Single replacements in a nanobody against antibiotic biosynthesis monooxygenase

The target was antibiotic biosynthesis monooxygenase from an uncultured delta proteobacterium.

Target sequence: MLAVSVLIEVYPEFIEQFMKAALRHANNTCAKEEGCLGFAVHRHENDPNRFFFYETYRSRKDFDDVHKVAPYLAEYNTLTAPWTKSKEILVWDGVSPDQKT

Starting nanobody, numbered sequentially along the chain: QVQLVESGGGSVQAGGSLRLSCAASGYTSSISTLGWFRQAPGKEREGVAALFLSVGSTYYADSVKGRFTVSLDNAKNTVYLQMNSLKPEDTALYYCAAEVERRRGYRGVIYEYYWGQGTQVTVSA

Here is the predicted structure of the unmutated complex.
Amino acid sequence: MLAVSVLIEVYPEFIEQFMKAALRHANNTCAKEEGCLGFAVHRHENDPNRFFFYETYRSRKDFDDVHKVAPYLAEYNTLTAPWTKSKEILVWDGVSPDQKT
Amino acid sequence: QVQLVESGGGSVQAGGSLRLSCAASGYTSSISTLGWFRQAPGKEREGVAALFLSVGSTYYADSVKGRFTVSLDNAKNTVYLQMNSLKPEDTALYYCAAEVERRRGYRGVIYEYYWGQGTQVTVSA
Repeated sequence: MLAVSVLIEVYPEFIEQFMKAALRHANNTCAKEEGCLGFAVHRHENDPNRFFFYETYRSRKDFDDVHKVAPYLAEYNTLTAPWTKSKEILVWDGVSPDQKT
Repeated sequence: QVQLVESGGGSVQAGGSLRLSCAASGYTSSISTLGWFRQAPGKEREGVAALFLSVGSTYYADSVKGRFTVSLDNAKNTVYLQMNSLKPEDTALYYCAAEVERRRGYRGVIYEYYWGQGTQVTVSA
């Protein structure tokens, strides 16, 4: 199991559009990708410009070879680029819970 | 530090063609995405076309599919937008953008965005 954390800062005038696009993107990802185990969208408790995505994938291959090349990811990235001040992506190996498949 | 300079804008009648260029300079080896965006008067900036360099894929907005083509000359660090069958609704300020990838030790990968100053495209009926 693979986890991906995305920290995103948006420009304040685009918060509403970004939120709508992010929620649609989260739904698309897990609806279309068998390897998407979860895609949770969070807003910072105090800074409305900051978001946190917690994404989980069945494997590195499901992230690299399916998610990263998906046309709806390209559409989402292109749509949101003018709204985005910066983003930070970290990839994490799943340690717990134990993955038995 | 990436600098982007657009050129090739101008006025053309509907049905015509233009080719936009965007020359990238500076730390261009860290660019992960090159794209074209546009902003018409009174509208929000929107994506037109993009090259996602790490995965080798392209994006086109539905409104330009089949009419516009994005391409890259790696040797010149120049991205092009070939615009055919132009319509009055394509009138906008066209921006080149770069997504730049920066590794920050254990903090993972940071993506920063650089924008050109824009080149005007005007399509008259």

All structures and binding outcomes described here were computed, and none was measured.

1. The first design made the replacement R104G in the binder's CDR3, where Arg104 had no steady contact with the target. The variant looked like a better predicted binder than the starting nanobody. Gly104 made no steady contact either, so contacts did not explain the gain, although glycine may have let the loop bend in ways that arginine disfavored. This design became the template, the best so far and the basis for the next replacement.

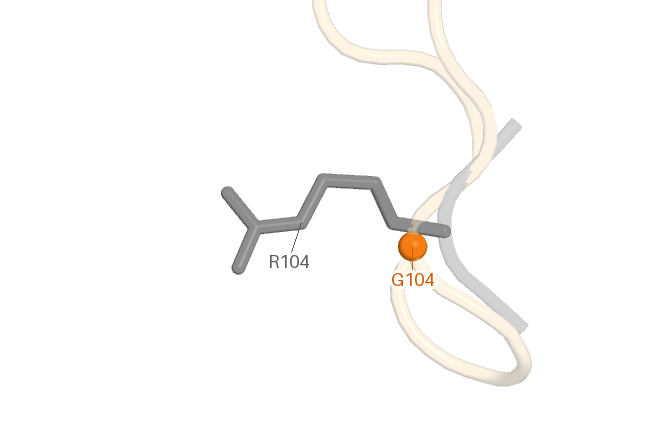
R104G in close-up, with the old side chain gray and the new one orange; target residues, blue when shown, are too distant to be drawn. Here and below, any dashes link polar atoms that lie close in one sampled model; the discussion ignores those that don't recur across predictions.

2. Y111F removed the hydroxyl from CDR3 Tyr111, which lay against target Lys87 and Ile89 and shared a backbone-to-backbone hydrogen bond with Lys87. Taken alone, the variant was predicted to bind about as tightly as the template. Phe111 kept all of those interactions, suggesting that the ring and main chain did the work. The template retained tyrosine.

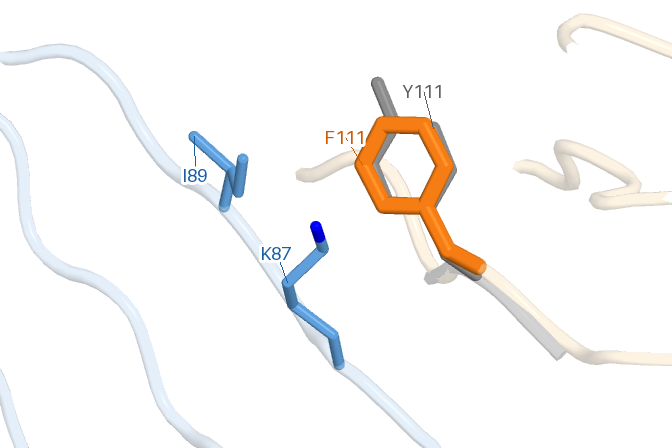
Y111F beside target Lys87 and Ile89.

3. F52I put a branched aliphatic side chain in place of CDR2 Phe52, whose ring rested on Ala74 and Asn77 in a target helix. With F52I, the binder's modelled hold on the target loosened greatly. The variant could not be placed on the target with confidence, so its contacts were unknown. Isoleucine plausibly lacked the reach and flat face needed to cover that part of the helix, and Phe52 stayed.

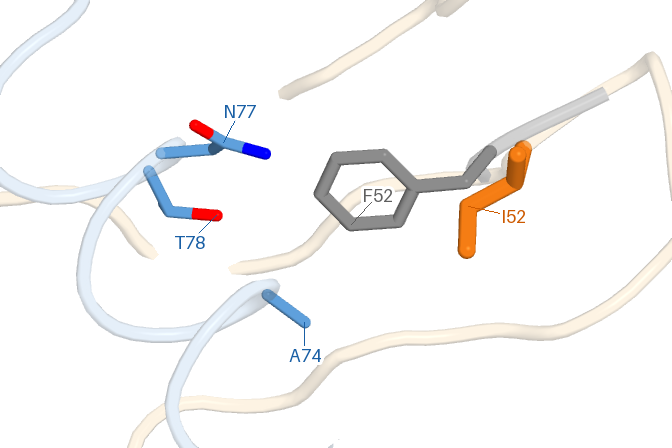
F52I laid onto the earlier design's pose, with target Ala74, Asn77 and Thr78.

4. V55I added a carbon to CDR2 Val55, which sat against target Val69. The predicted result was a large loss of binding. Ile55 still touched Val69, so the contacts offered no clear explanation. The site may have been too snug for even a little extra bulk, and valine was kept.

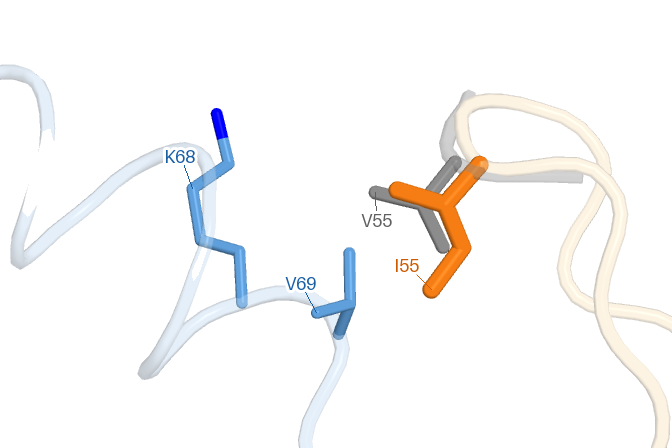
V55I with target Lys68 and Val69.

5. Y106F took the hydroxyl off CDR3 Tyr106, which only grazed target Leu90. In the prediction, the replacement appeared to improve binding. Phe106 settled against Leu90, and a less polar ring may have suited that hydrophobic neighbor in the loop as it then stood. The template now carried R104G+Y106F.

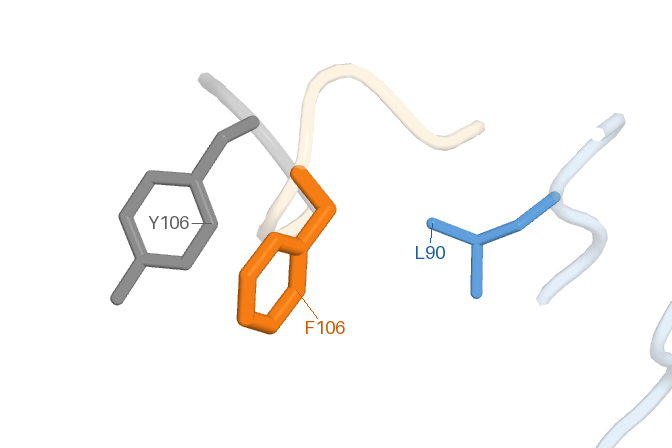
Y106F next to target Leu90.

6. E112H exchanged a carboxylate for an imidazole at CDR3 Glu112, which made glancing contact with target Lys85 and Ser86. The computed outcome was a large regression from the template. His112 pressed more closely on Ser86, but closer contact did not mean a better design. One possible reason was the loss of negative charge near target Lys85 and Lys87, although Glu112 had shown no salt bridge. Glutamate stayed.

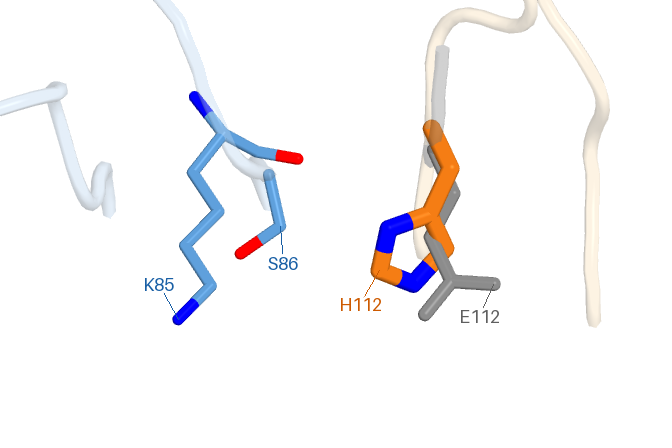
E112H with target Lys85 and Ser86.

7. Y113E placed an acidic side chain at CDR3 Tyr113, which leaned on target Ala81 and Thr84. The variant looked like a far worse predicted binder than the template. No reliable bound arrangement emerged from which to read new contacts. Trading a broad ring for a charge that prefers water probably suited this small, partly nonpolar patch poorly. The replacement was dropped.

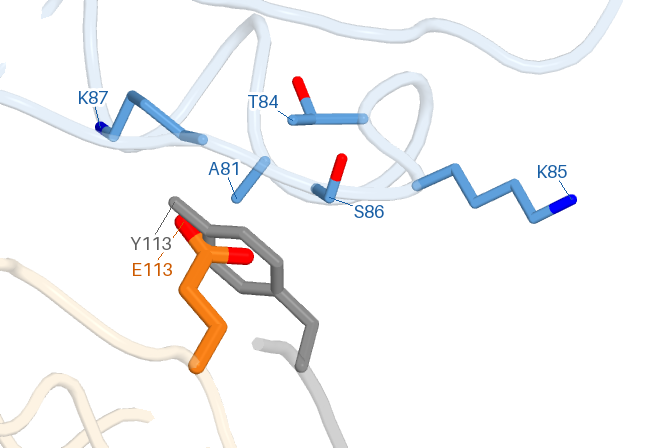
Y113E with target Ala81 and Thr84 through Lys87.

8. G108S gave a small polar side chain to CDR3 Gly108, which lightly brushed target Ile89 and Leu90. On its own, the variant was expected to bind about as tightly as the template. Ser108 hydrogen-bonded to target Glu88 and made contact with both Glu88 and Leu90. The new bond may merely have repaid the cost of shedding water and restricting the loop. Glycine remained.

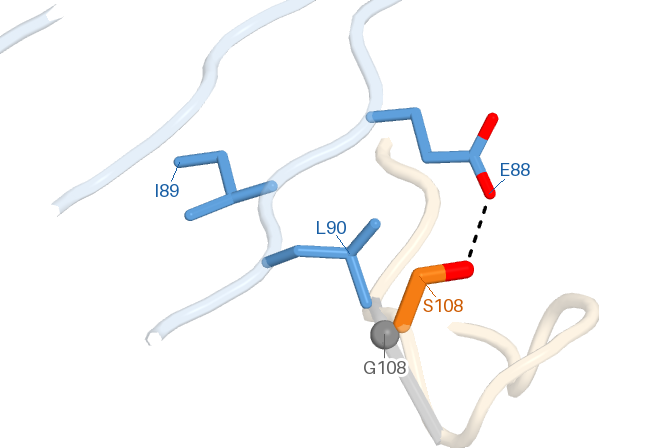
G108S alongside target Glu88, Ile89 and Leu90.

9. V109W introduced a bulky indole at CDR3 Val109, whose backbone was hydrogen-bonded to that of target Ile89. The binder's predicted hold was essentially unchanged. Trp109 preserved the bond and added no packing, which suggested that this position worked through its main chain. The template kept valine.

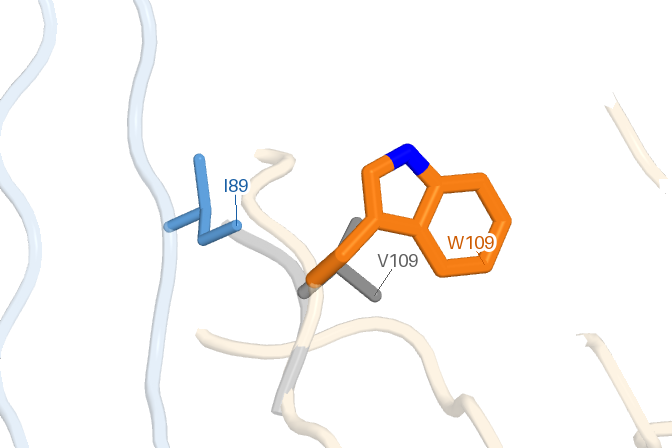
V109W with target Ile89.

10. R107G removed the long, positively charged side chain of CDR3 Arg107, which had no lasting contact with the target. The modelled result was an improvement in binding. Gly107 also lacked steady contacts, so any explanation was indirect: greater backbone freedom or less positive charge in an arginine-rich loop could have helped. The template became R104G+Y106F+R107G.

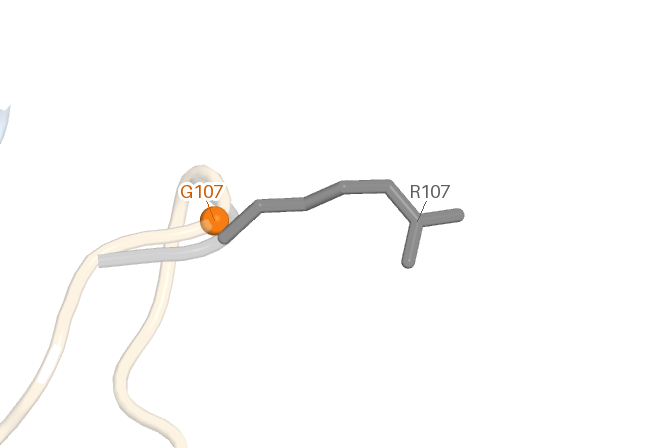
R107G, with no target residue near enough to be drawn.

11. Y59R substituted arginine for CDR2 Tyr59, which lay across target Ala74, Glu75 and Thr78. The replacement appeared to impair predicted binding severely. Arg59 only skimmed target Pro71 and Ala74 and formed no salt bridge with Glu75. Elsewhere, binder Phe52 lost its contacts with target Ala74 and Asn77, and binder Glu44 lost its hydrogen bond to target Gln17, while binder Arg45 gained contact with target Pro82. Such scattered changes suggested that the tyrosine helped seat the whole nanobody against the helix. It was retained.

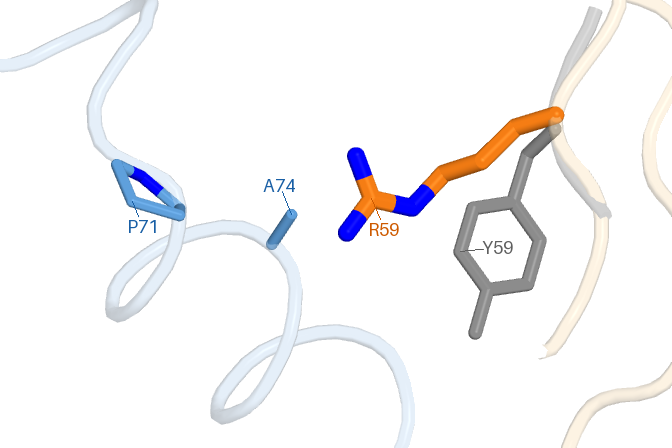
Y59R with target Pro71 and Ala74, the old binder laid onto the new pose.

12. V109I slightly enlarged CDR3 Val109, which was still paired through its backbone with target Ile89. The computed outcome was no real change from the template. Ile109 made the same hydrogen bond, as tryptophan had, reinforcing the inference that the side chain mattered little here. Valine again stayed.

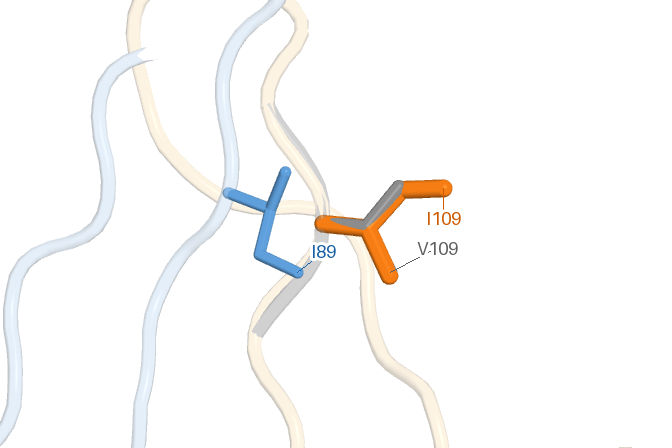
V109I beside target Ile89.

13. G108L placed a large hydrophobic side chain at CDR3 Gly108, then in faint contact with target Glu88, Ile89 and Leu90. The variant looked like a much worse binder in the prediction. Leu108 rested on Leu90, but the hydrogen bond from the backbone of binder Gly105 to target Glu88 disappeared. Since serine had been tolerated on an earlier template, the likely problem was leucine's bulk displacing the loop. Gly108 was kept.

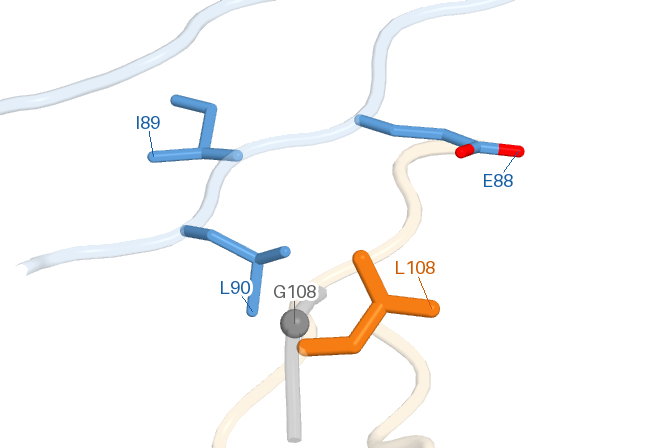
G108L with target Glu88, Ile89 and Leu90.

14. F106Y restored the hydroxyl to CDR3 Phe106, which in this template only brushed target Leu90 and Trp92. Taken alone, the variant was predicted to bind about as tightly as the template. Tyr106 lay against Leu90, so both rings could make that contact. The earlier advantage of phenylalanine may therefore have depended on the surrounding loop, which had since acquired R107G. Phe106 remained.

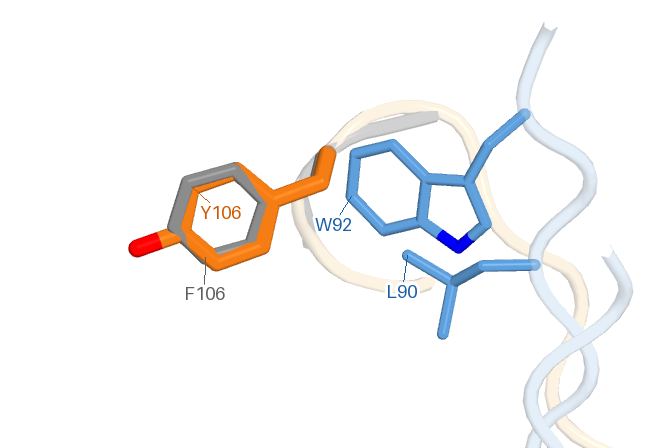
F106Y near target Leu90 and Trp92.

15. G105S added a side chain to CDR3 Gly105, whose backbone hydrogen-bonded to target Glu88. With G105S, the modelled hold on the target stayed about the same. Ser105 maintained the bond, so the loop apparently had room for a small side chain but gained nothing from it. The template was left as it was.

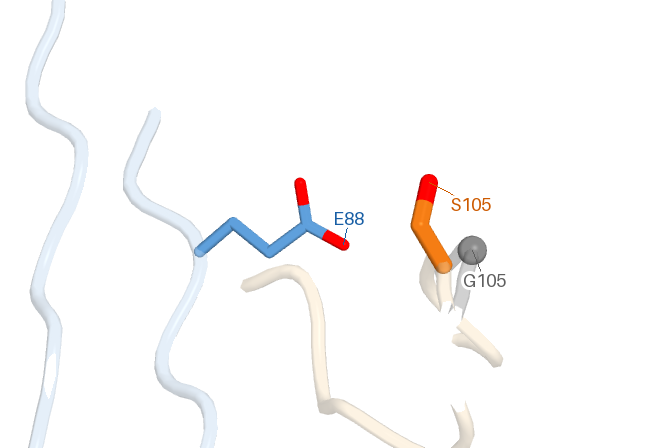
G105S with target Glu88.

16. Y113F removed only the hydroxyl from CDR3 Tyr113, which contacted target Ala81 and Thr84. The predicted result was a loss of binding, though a smaller setback than Y113E had been. Phe113 held on to Ala81 but no longer lay against Thr84. Together, the two replacements suggested that both the ring and its polar tip contributed, even though no hydrogen bond had been seen for the hydroxyl. Tyrosine stayed.

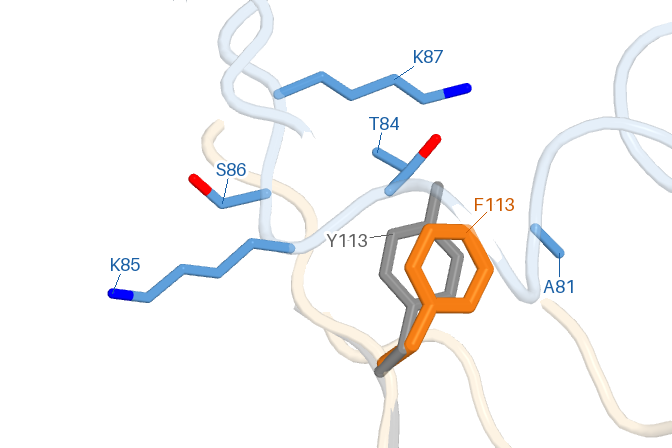
Y113F with target Ala81 and Thr84 through Lys87.

17. G104P put proline at CDR3 Gly104, which by now lightly touched target Glu88. The computed outcome was a large regression from the template. Pro104 had no steady target contact, and neighboring Gly105 lost its backbone hydrogen bond to Glu88. Proline tightly restricts backbone angles, so this result and the gain from R104G both fitted a loop that benefited from flexibility here. Glycine was retained.

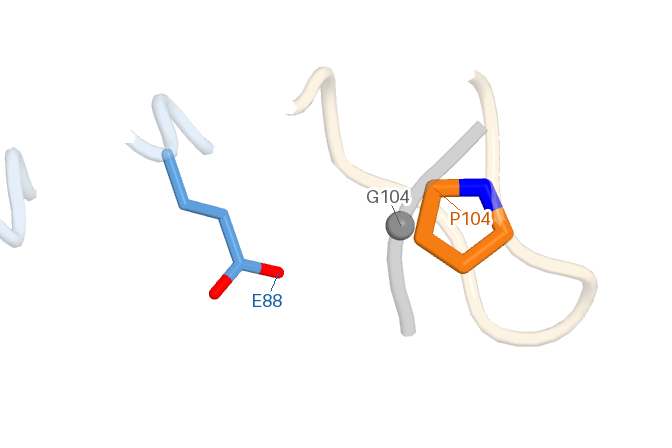
G104P beside target Glu88.

The best design overall was design 10, carrying R104G+Y106F+R107G. It was predicted to bind far better than the starting nanobody, and its interface was modelled with confidence.

Final sequence: QVQLVESGGGSVQAGGSLRLSCAASGYTSSISTLGWFRQAPGKEREGVAALFLSVGSTYYADSVKGRFTVSLDNAKNTVYLQMNSLKPEDTALYYCAAEVERRGGFGGVIYEYYWGQGTQVTVSA

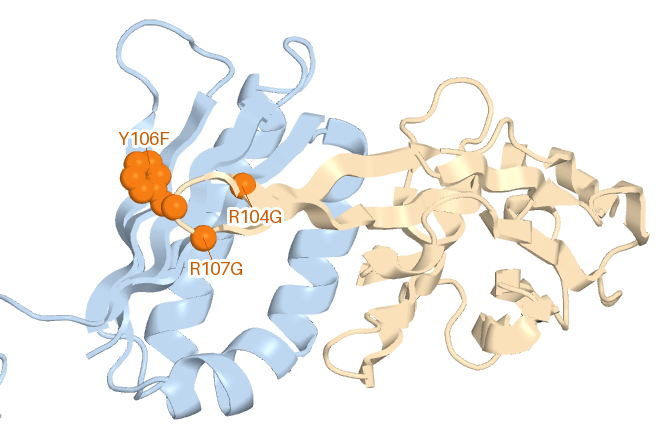
The whole final complex, with the target pale blue, the binder pale orange and the side chains that differ from the start as orange spheres.

Against the target's helices, the predictions favored aromatic side chains on the binder: Phe52 on Ala74 and Asn77, Tyr59 on Ala74, Glu75 and Thr78, and Tyr113, hydroxyl included, on Ala81 and Thr84. Beside target Lys68 and Val69, they preferred the compact Val55 to isoleucine. The binder's framework added contacts that were never tested by replacement, with Phe37 on target Thr78, Ala81 and Pro82, Trp115 on Pro82, and Glu44 hydrogen-bonded to Gln17.

Along the target's strand, the predictions favored backbone pairing, from binder Val109 to target Ile89 and from binder Tyr111 to target Lys87. Position 109 accepted valine, isoleucine or tryptophan, and position 111 accepted tyrosine or phenylalanine. Glutamate was much preferred to histidine at binder position 112. Binder Ile110 lay against target Glu88 and binder Glu99 formed a salt bridge with target Lys87, though neither was varied.

In the CDR3 stretch leading into that pairing, the predictions favored glycine at 104 and 107, glycine or serine at 105 and 108, and phenylalanine at 106, with tyrosine doing equally well in the final loop. The changes to avoid were proline at 104 and leucine at 108, both of which cost the backbone hydrogen bond from binder Gly105 to target Glu88, along with replacements that stripped the aromatic rings from the helix-facing positions 52, 59 and 113.